# Engineering a minibinder against SdhE

The starting design was a 65-residue minibinder that laid two helices against its target, the FAD assembly factor SdhE from Sphingobium.

Target sequence: MDQDQRLKRLEFRAWHRGTREADYLMGGFFDAHAPRWGEAEIAWFERLLEEDDVDIMAWAMDMQPVPQAFDGPLMQAMQVLDYVPLPGSPESRKH

Starting design: MNIEKLIRLIEMFLDKLIELAREVAFLAATGSSDEERARREFHLYAQFAMSLLKRLEKAEKEEQQ

Structure prediction before any mutation:
């Protein structure tokens, strides 16, 4: 699978978590950050999305310690929580 | 700016809490064994909402400076 196909699959996975809050947090993060990603960042996010949404959100909100496997600059960016789109915005409607 | 998006995130979690509260009330009224699961989920989302509200308070104080 080439990287363009991986990114399209990741976009779909990030926006189809099954709850509004998880979709917006993970999908919003993807939309805001993925344009600048290389292989390491893509692989990191692919691994992250295999985890339970509750755990991911708890790490992003500093409610649980971040596992060593996910600690780093991308998790720090996720913890800023400034990328969640407003309901009905073009970003949210795209998905 | 960041405060507006944080408020929207908080609203999404509060909407979820309302849904869970209604679910708990329904399951309790019908005697469903699923009531305990719904109550646990409500308390978890309450913790998320509380964490976000603390971030909002901090962000508002910083903007005043």
């Amino acid at each position: 699978m080439d990287q363009d196909q991986r990114l399209k699959r990741l976009e779909f996975r990030a926006w189809h978590r099954g709850t509004r809050e998880a979709d917006y947090l993970m999908g919003g993060f993807f939309d805001a950050h993925a344009p600048r990603w290389g292989e390491a960042e893509i692989a990191w996010f692919e691994r992250l999305l295999e985890e339970d949404d509750v755990d991911i959100m708890a790490w992003a909100m500093d409610m649980q310690p971040v596992p060593q496997a996910f600690d780093g600059p991308l998790m720090q960016a996720m913890q800023v929580l400034d990328y969640v789109p407003l309901p009905g915005s073009p970003e949210s409607r795209k998905h | 700016m960041n405060i507006e998006k944080l408020i929207r995130l908080i609203e999404m979690f509060l909407d979820k809490l309302i849904e869970l509260a209604r679910e708990v009330a329904f399951l309790a009224a019908t005697g469903s064994s699923d009531e305990e699961r719904a109550r646990r989920e409500f308390h978890l989302y309450a913790q998320f909402a509380m964490s976000l509200l603390k971030r909002l308070e901090k962000a508002e104080k910083e903007e005043q400076q």

From the binder's first helix, Leu9, Met12 and Phe13 covered a target surface that included Glu21, Tyr24, Met61 and Val84. From its second, Phe48 rested in a methionine-rich patch, Tyr45 hydrogen-bonded to the target's Glu21, and Arg55 paired with the target's Asp62.

All structures and binding effects here were computed and would need confirming by experiment. Each mutant was made from, and compared with, the working design, meaning the best binder up to that point.

## 1. Lys5Leu + Arg55Gln

Taken as a pair, these mutations were predicted to disfavor binding strongly and were discarded. Lys5 had hydrogen-bonded to the backbone of the target's Asp82. Arg55 had bonded to the target backbone at Ala60 and Gln79, formed a salt bridge with Asp62 and leaned on Leu81. The mutant could not be placed reliably on the target, and either mutation might have been responsible.

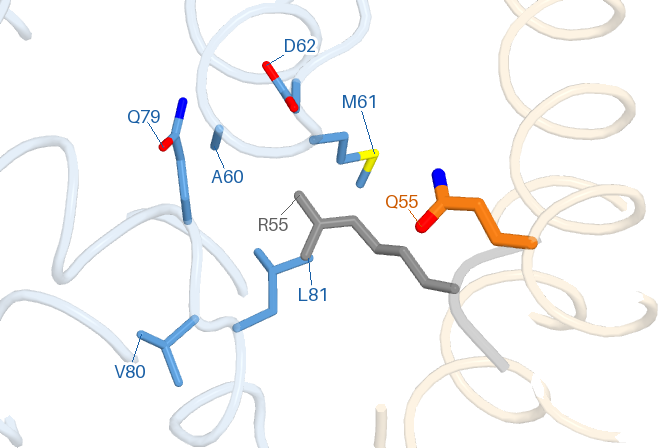
Arg55Gln is shown with the old side chain gray, the new one orange and target residues, including Ala60, Asp62 and Gln79, blue. Only one of the repeated predictions is pictured each time, with dashes for its possible hydrogen bonds; the description keeps to bonds found in a majority of the models.

## 2. Arg55Leu

The computed verdict on Arg55Leu was a large loss, so arginine stayed. No dependable binding mode emerged. Leucine is uncharged and its side chain cannot donate hydrogen bonds, which suggested that arginine's polar links to the target's Asp62 and nearby backbone were important. Glutamine, tried earlier, also lacked the charge and reach.

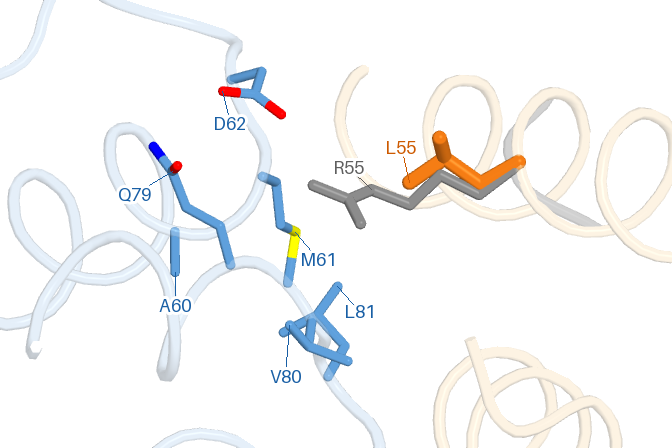
Arg55Leu is overlaid on the earlier pose, near the target's Ala60, Asp62, Gln79 and Leu81.

## 3. Phe13Gln + Ser51Gly

With these mutations included, the binder was expected to fall far short of the working design, and neither was kept. Phe13 had nestled against the target's Glu21, Met57 and Met61, while Ser51 had bonded to the Met61 backbone and touched Met63. The mutant's placement was uncertain. Glutamine probably suited the methionines poorly, and glycine can destabilize a helix, but their effects could not be separated.

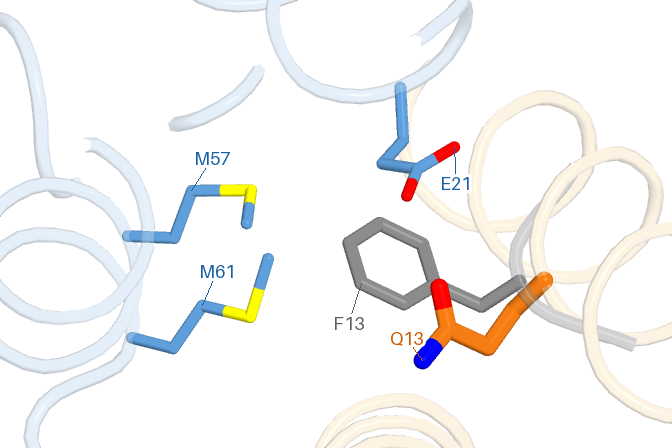
Phe13Gln is superimposed on the earlier pose beside the target's Glu21, Met57 and Met61.

## 4. Leu44Trp + Phe48His

In predicted binding, this pair was a long step backward and was dropped. Leu44 had touched the target's Val54, and Phe48 had sat among Val54, Met57, Ala58, Met61 and Met63. With no trustworthy model of the new complex, the cause remained conjectural: histidine may have been too polar for this greasy patch, or tryptophan too bulky for its edge.

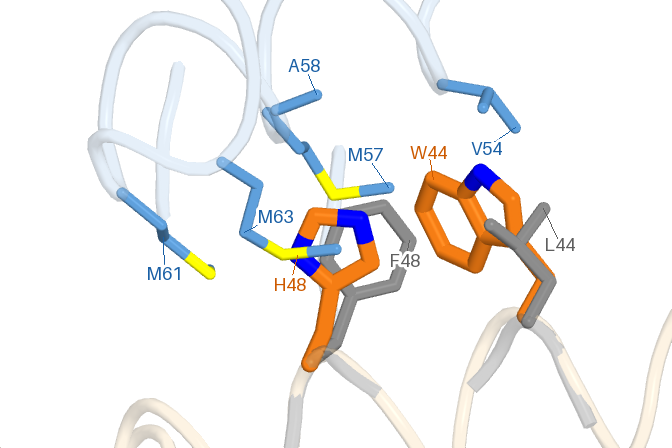
Leu44Trp + Phe48His is laid onto the earlier pose with the target's Val54, Met57, Ala58, Met61 and Met63.

## 5. Ala38Val

Ala38Val was computed to be probably indistinguishable from the working design and was not adopted. Neither side chain made lasting contact with the target from this site on the second helix. Elsewhere, the binder's Leu9 lost touch with the target's Leu81, at no evident cost.

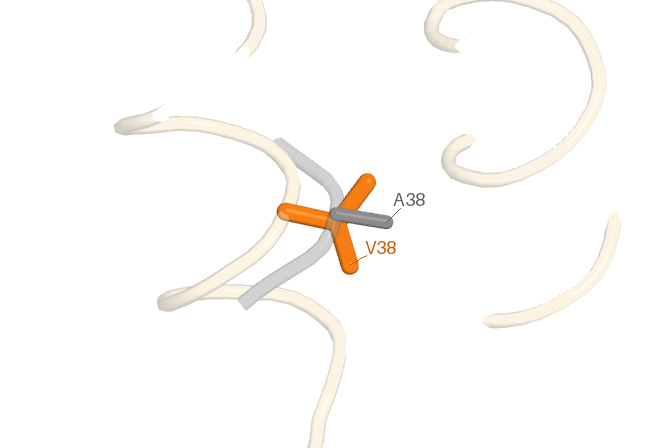
Ala38Val is shown with no target residue near enough to draw.

## 6. Phe13Trp + Gln47Leu

Taken together, these mutations appeared in the prediction to impair binding severely, and the starting design stood. Gln47 had only grazed the target's Met63, whereas Phe13 lay against Glu21, Met57 and Met61. Crowding by the larger tryptophan ring was therefore plausible, although it was not tested alone and the mutant found no convincing position on the target.

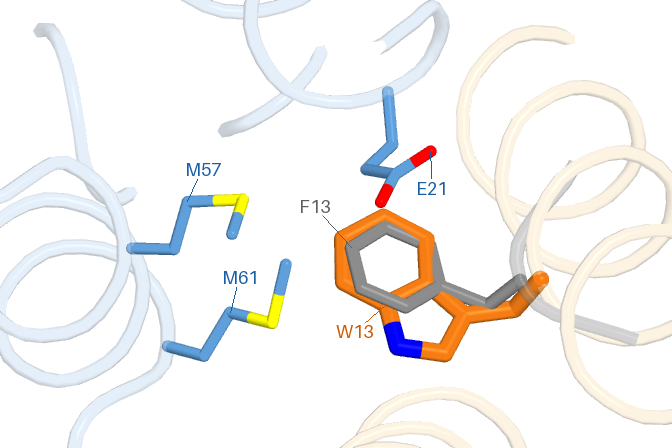
Phe13Trp is overlaid on the earlier pose next to the target's Glu21, Met57 and Met61.

## 7. Lys5Gln + Arg8Leu

The verdict on this pair was a predicted gain, and the mutant became the working design. Gln5 kept lysine's hydrogen bond to the backbone of the target's Asp82, added one to the Val84 backbone, and lay against Asp82 and Leu86. Where Arg8 had touched the target's Pro87, Leu8 met Tyr24, Val84 and Leu86.

An amide is well suited to exposed backbone, and leucine to nonpolar side chains, so either mutation could have helped. Meanwhile, the binder's Arg55 shifted a backbone bond from Ala60 to Met61, and its Leu9 parted from Leu81.

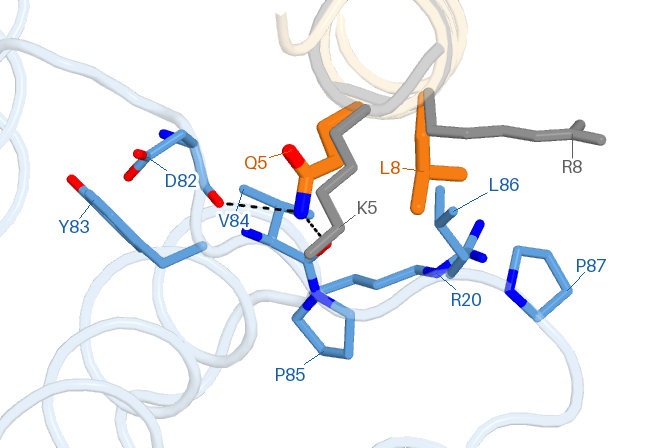
Lys5Gln + Arg8Leu is shown with the target's Arg20 and its loop from Asp82 to Pro87.

## 8. Asn2Leu + Gln5Pro

A binder carrying both mutations was expected to track the working design closely, and the pair was set aside. Unlike Asn2, Leu2 rested on the target's Asp82. Pro5 still touched Asp82 and Leu86 but lacked glutamine's hydrogen bonds. Elsewhere in the binder, Asp15 gained a salt bridge to Arg20, Leu9 regained Leu81 and Arg55 lost its bond to Met61. Gains and losses may have cancelled.

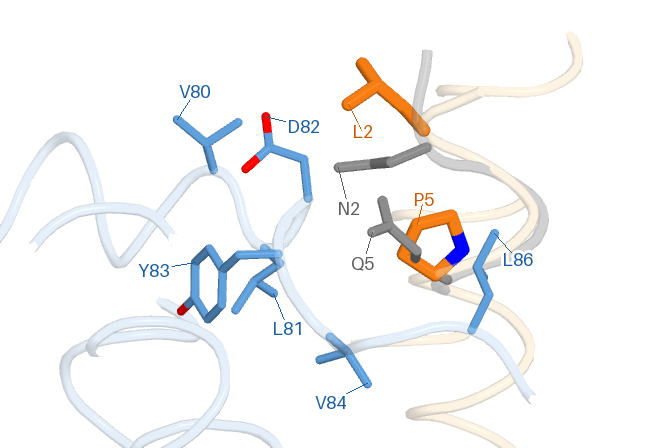
Asn2Leu + Gln5Pro appears beside the target's Leu81, Asp82, Val84 and Leu86.

## 9. Leu8Ile + Phe13Tyr

In terms of modelled binding, this pair was a step backward and was rejected. Ile8 touched the target's Leu86 and Pro87 but gave up Tyr24 and Val84, and the binder's Gln5 slipped off Leu86. Tyr13 kept the same target neighbors as phenylalanine. Isoleucine's branching may have fitted less well, or tyrosine's hydroxyl may have been costly to bury near the methionines.

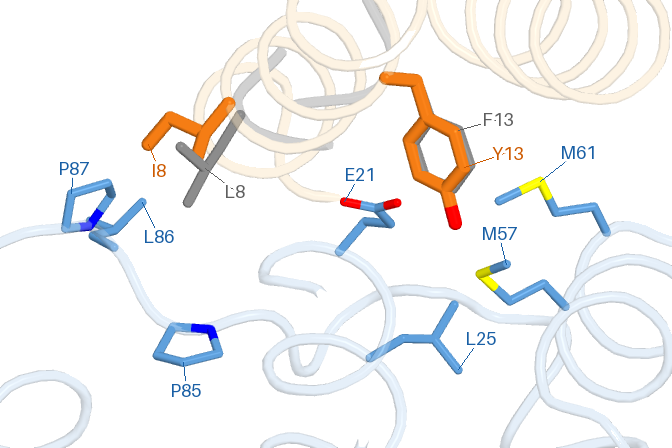
Leu8Ile + Phe13Tyr is drawn with the target's Glu21, Met57, Met61, Leu86 and Pro87.

## 10. Gln5Glu + Phe48Leu

This mutant was predicted to be probably looser than the working design and went no further. Glu5 touched only the target's Leu86, losing the backbone bonds, perhaps because a carboxylate cannot donate hydrogen bonds as an amide does. Leu48 remained among the target's methionines but no longer reached Val54.

The binder also lost the hydrogen bond from Tyr45 to Glu21 and some packing by Glu4 and Leu8. New contacts from its Lys16, Gln47 and Ser51 apparently did not compensate.

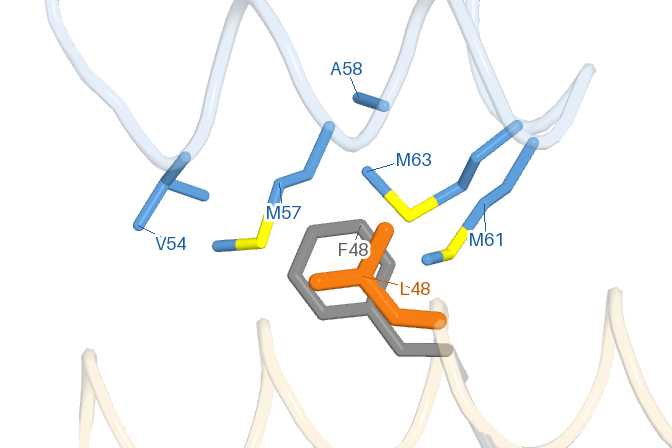
Phe48Leu is shown among the target's Val54, Met57, Ala58, Met61 and Met63.

## 11. Asn2Leu

Taken on its own, Asn2Leu was predicted to favor binding, and it joined the working design. Asparagine had made no persistent contact, whereas leucine lay against the target's Asp82. The binder's Leu6 now met Leu81, and its Arg55 moved a backbone bond from Met61 back to Ala60. Extended packing along the target loop was a likely reason for the gain, which also suggested that Gln5Pro had masked a benefit in mutant 8.

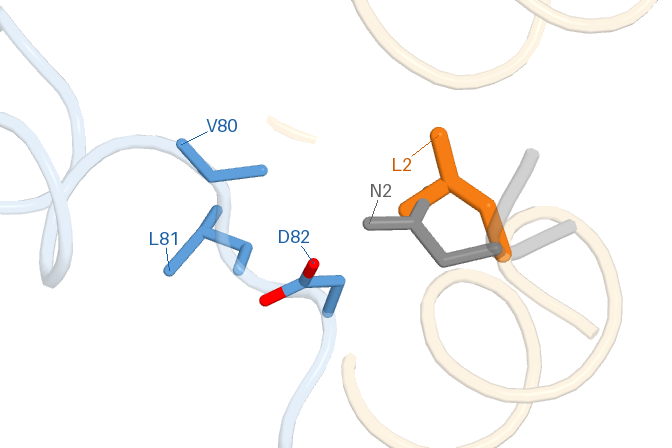
Asn2Leu is shown near the target's Val80, Leu81 and Asp82.

## 12. Lys16Arg

The computed verdict on Lys16Arg was neutral, so lysine remained. Lys16 had only brushed the target's Thr19 and Glu21, while arginine settled against Thr19 and formed a salt bridge with Glu21. These added contacts brought no clear benefit, possibly because pairing charges means stripping water from them.

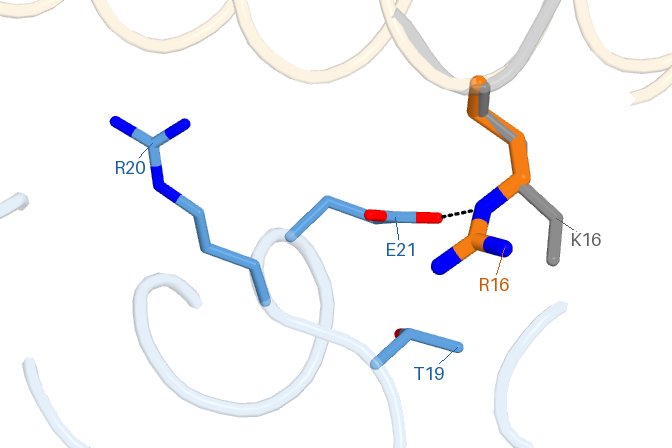
Lys16Arg appears with the target's Thr19, Arg20 and Glu21.

## 13. Leu9Glu

As long as it carried Leu9Glu, the binder was expected to underperform the working design by a wide margin, and the mutation was discarded. Leu9 had pressed against the target's Val84, and the mutant gave no reliable complex. Placing a charge in this nonpolar contact was probably unfavorable.

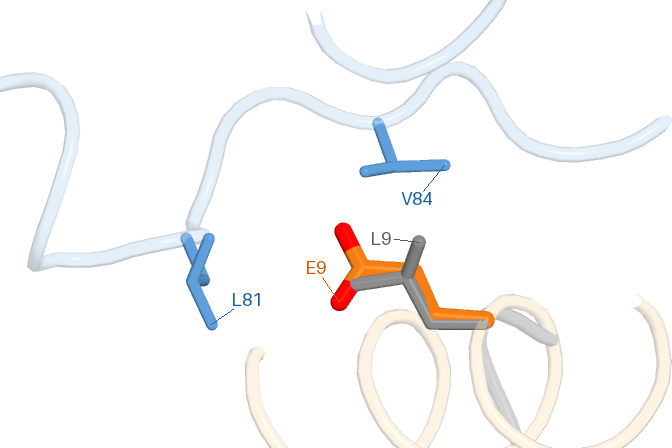
Leu9Glu is superimposed on the earlier pose beside the target's Leu81 and Val84.

## 14. Glu41Asp + Gln47Gly

For predicted binding, this pair was neither a gain nor a loss, and it was not carried forward. Position 41 had no stable target partner before or after, and position 47 only skimmed the target's Met63 in both forms. Both sites on the second helix seemed peripheral.

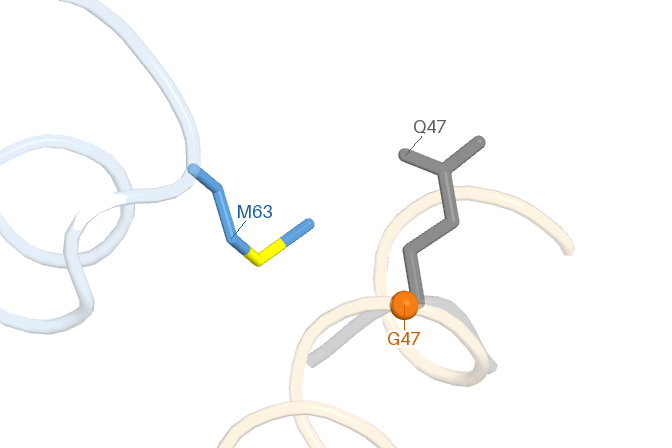
Gln47Gly is drawn with the target's Met63.

## 15. Leu9Arg

Leu9Arg was computed to be probably far looser than the working design, so leucine stayed. Where Leu9 had rested on the target's Val84, arginine left the binder without a credible bound arrangement. Since both charges had now fared badly here, the site most likely required a nonpolar side chain.

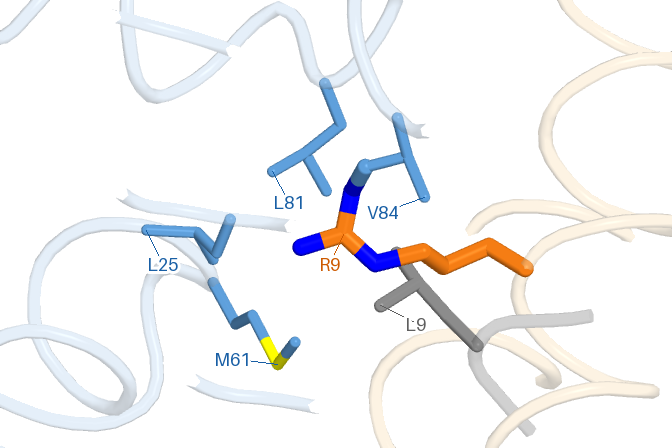
Leu9Arg is shown with the target's Leu25, Met61, Leu81 and Val84.

## 16. Met12Leu

By itself, Met12Leu appeared binding-neutral in the prediction and was not adopted. Leucine covered the target's Arg20, Glu21 and Tyr24 as methionine had, although the binder's Gln5 lost its packing against Val84. A hydrophobic side chain of similar size seemed to serve equally well.

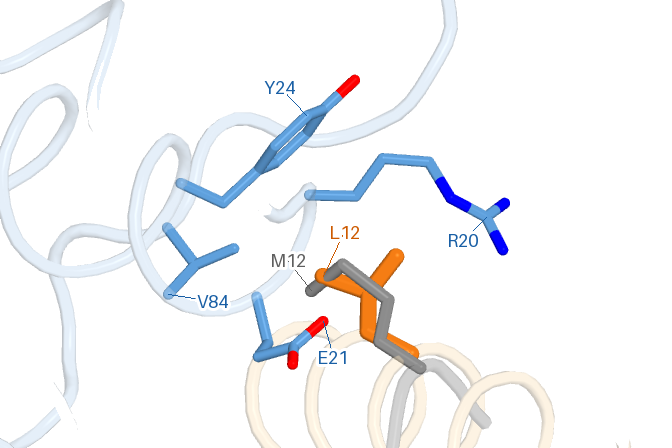
Met12Leu appears beside the target's Arg20, Glu21, Tyr24 and Val84.

## The final design and the target's preferences

The best design overall was mutant 11, which carried Asn2Leu + Lys5Gln + Arg8Leu. It was predicted to bind far better than the starting design, and its interface was modelled with confidence.

Final sequence: MLIEQLILLIEMFLDKLIELAREVAFLAATGSSDEERARREFHLYAQFAMSLLKRLEKAEKEEQQ

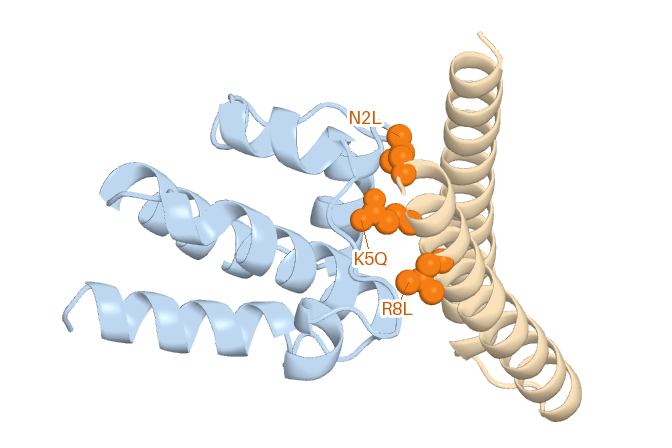
The final complex is shown with the target pale blue, the binder pale orange and the side chains changed from the start as orange spheres.

The predictions favored a nonpolar core, with the binder's Phe13 and Phe48 against the target's methionines and Leu9 against Val84, flanked by Arg55 engaging Asp62 and nearby backbone. Single mutations supported the roles of Leu9 and Arg55, whereas the phenylalanines were changed only in double mutants. The binder's Tyr45 and Leu52 also made contacts but were never varied.

Along the target loop from Leu81 to Leu86, the predictions favored leucines at binder positions 2 and 8 and a backbone-bonding glutamine at position 5. Position 12 accepted methionine or leucine, while changes at 16, 38, 41 and 47 offered no evident gain. The changes to avoid, by these estimates, were a charge at position 9, the loss of arginine at 55 and, less certainly, replacement of Phe13 or Phe48.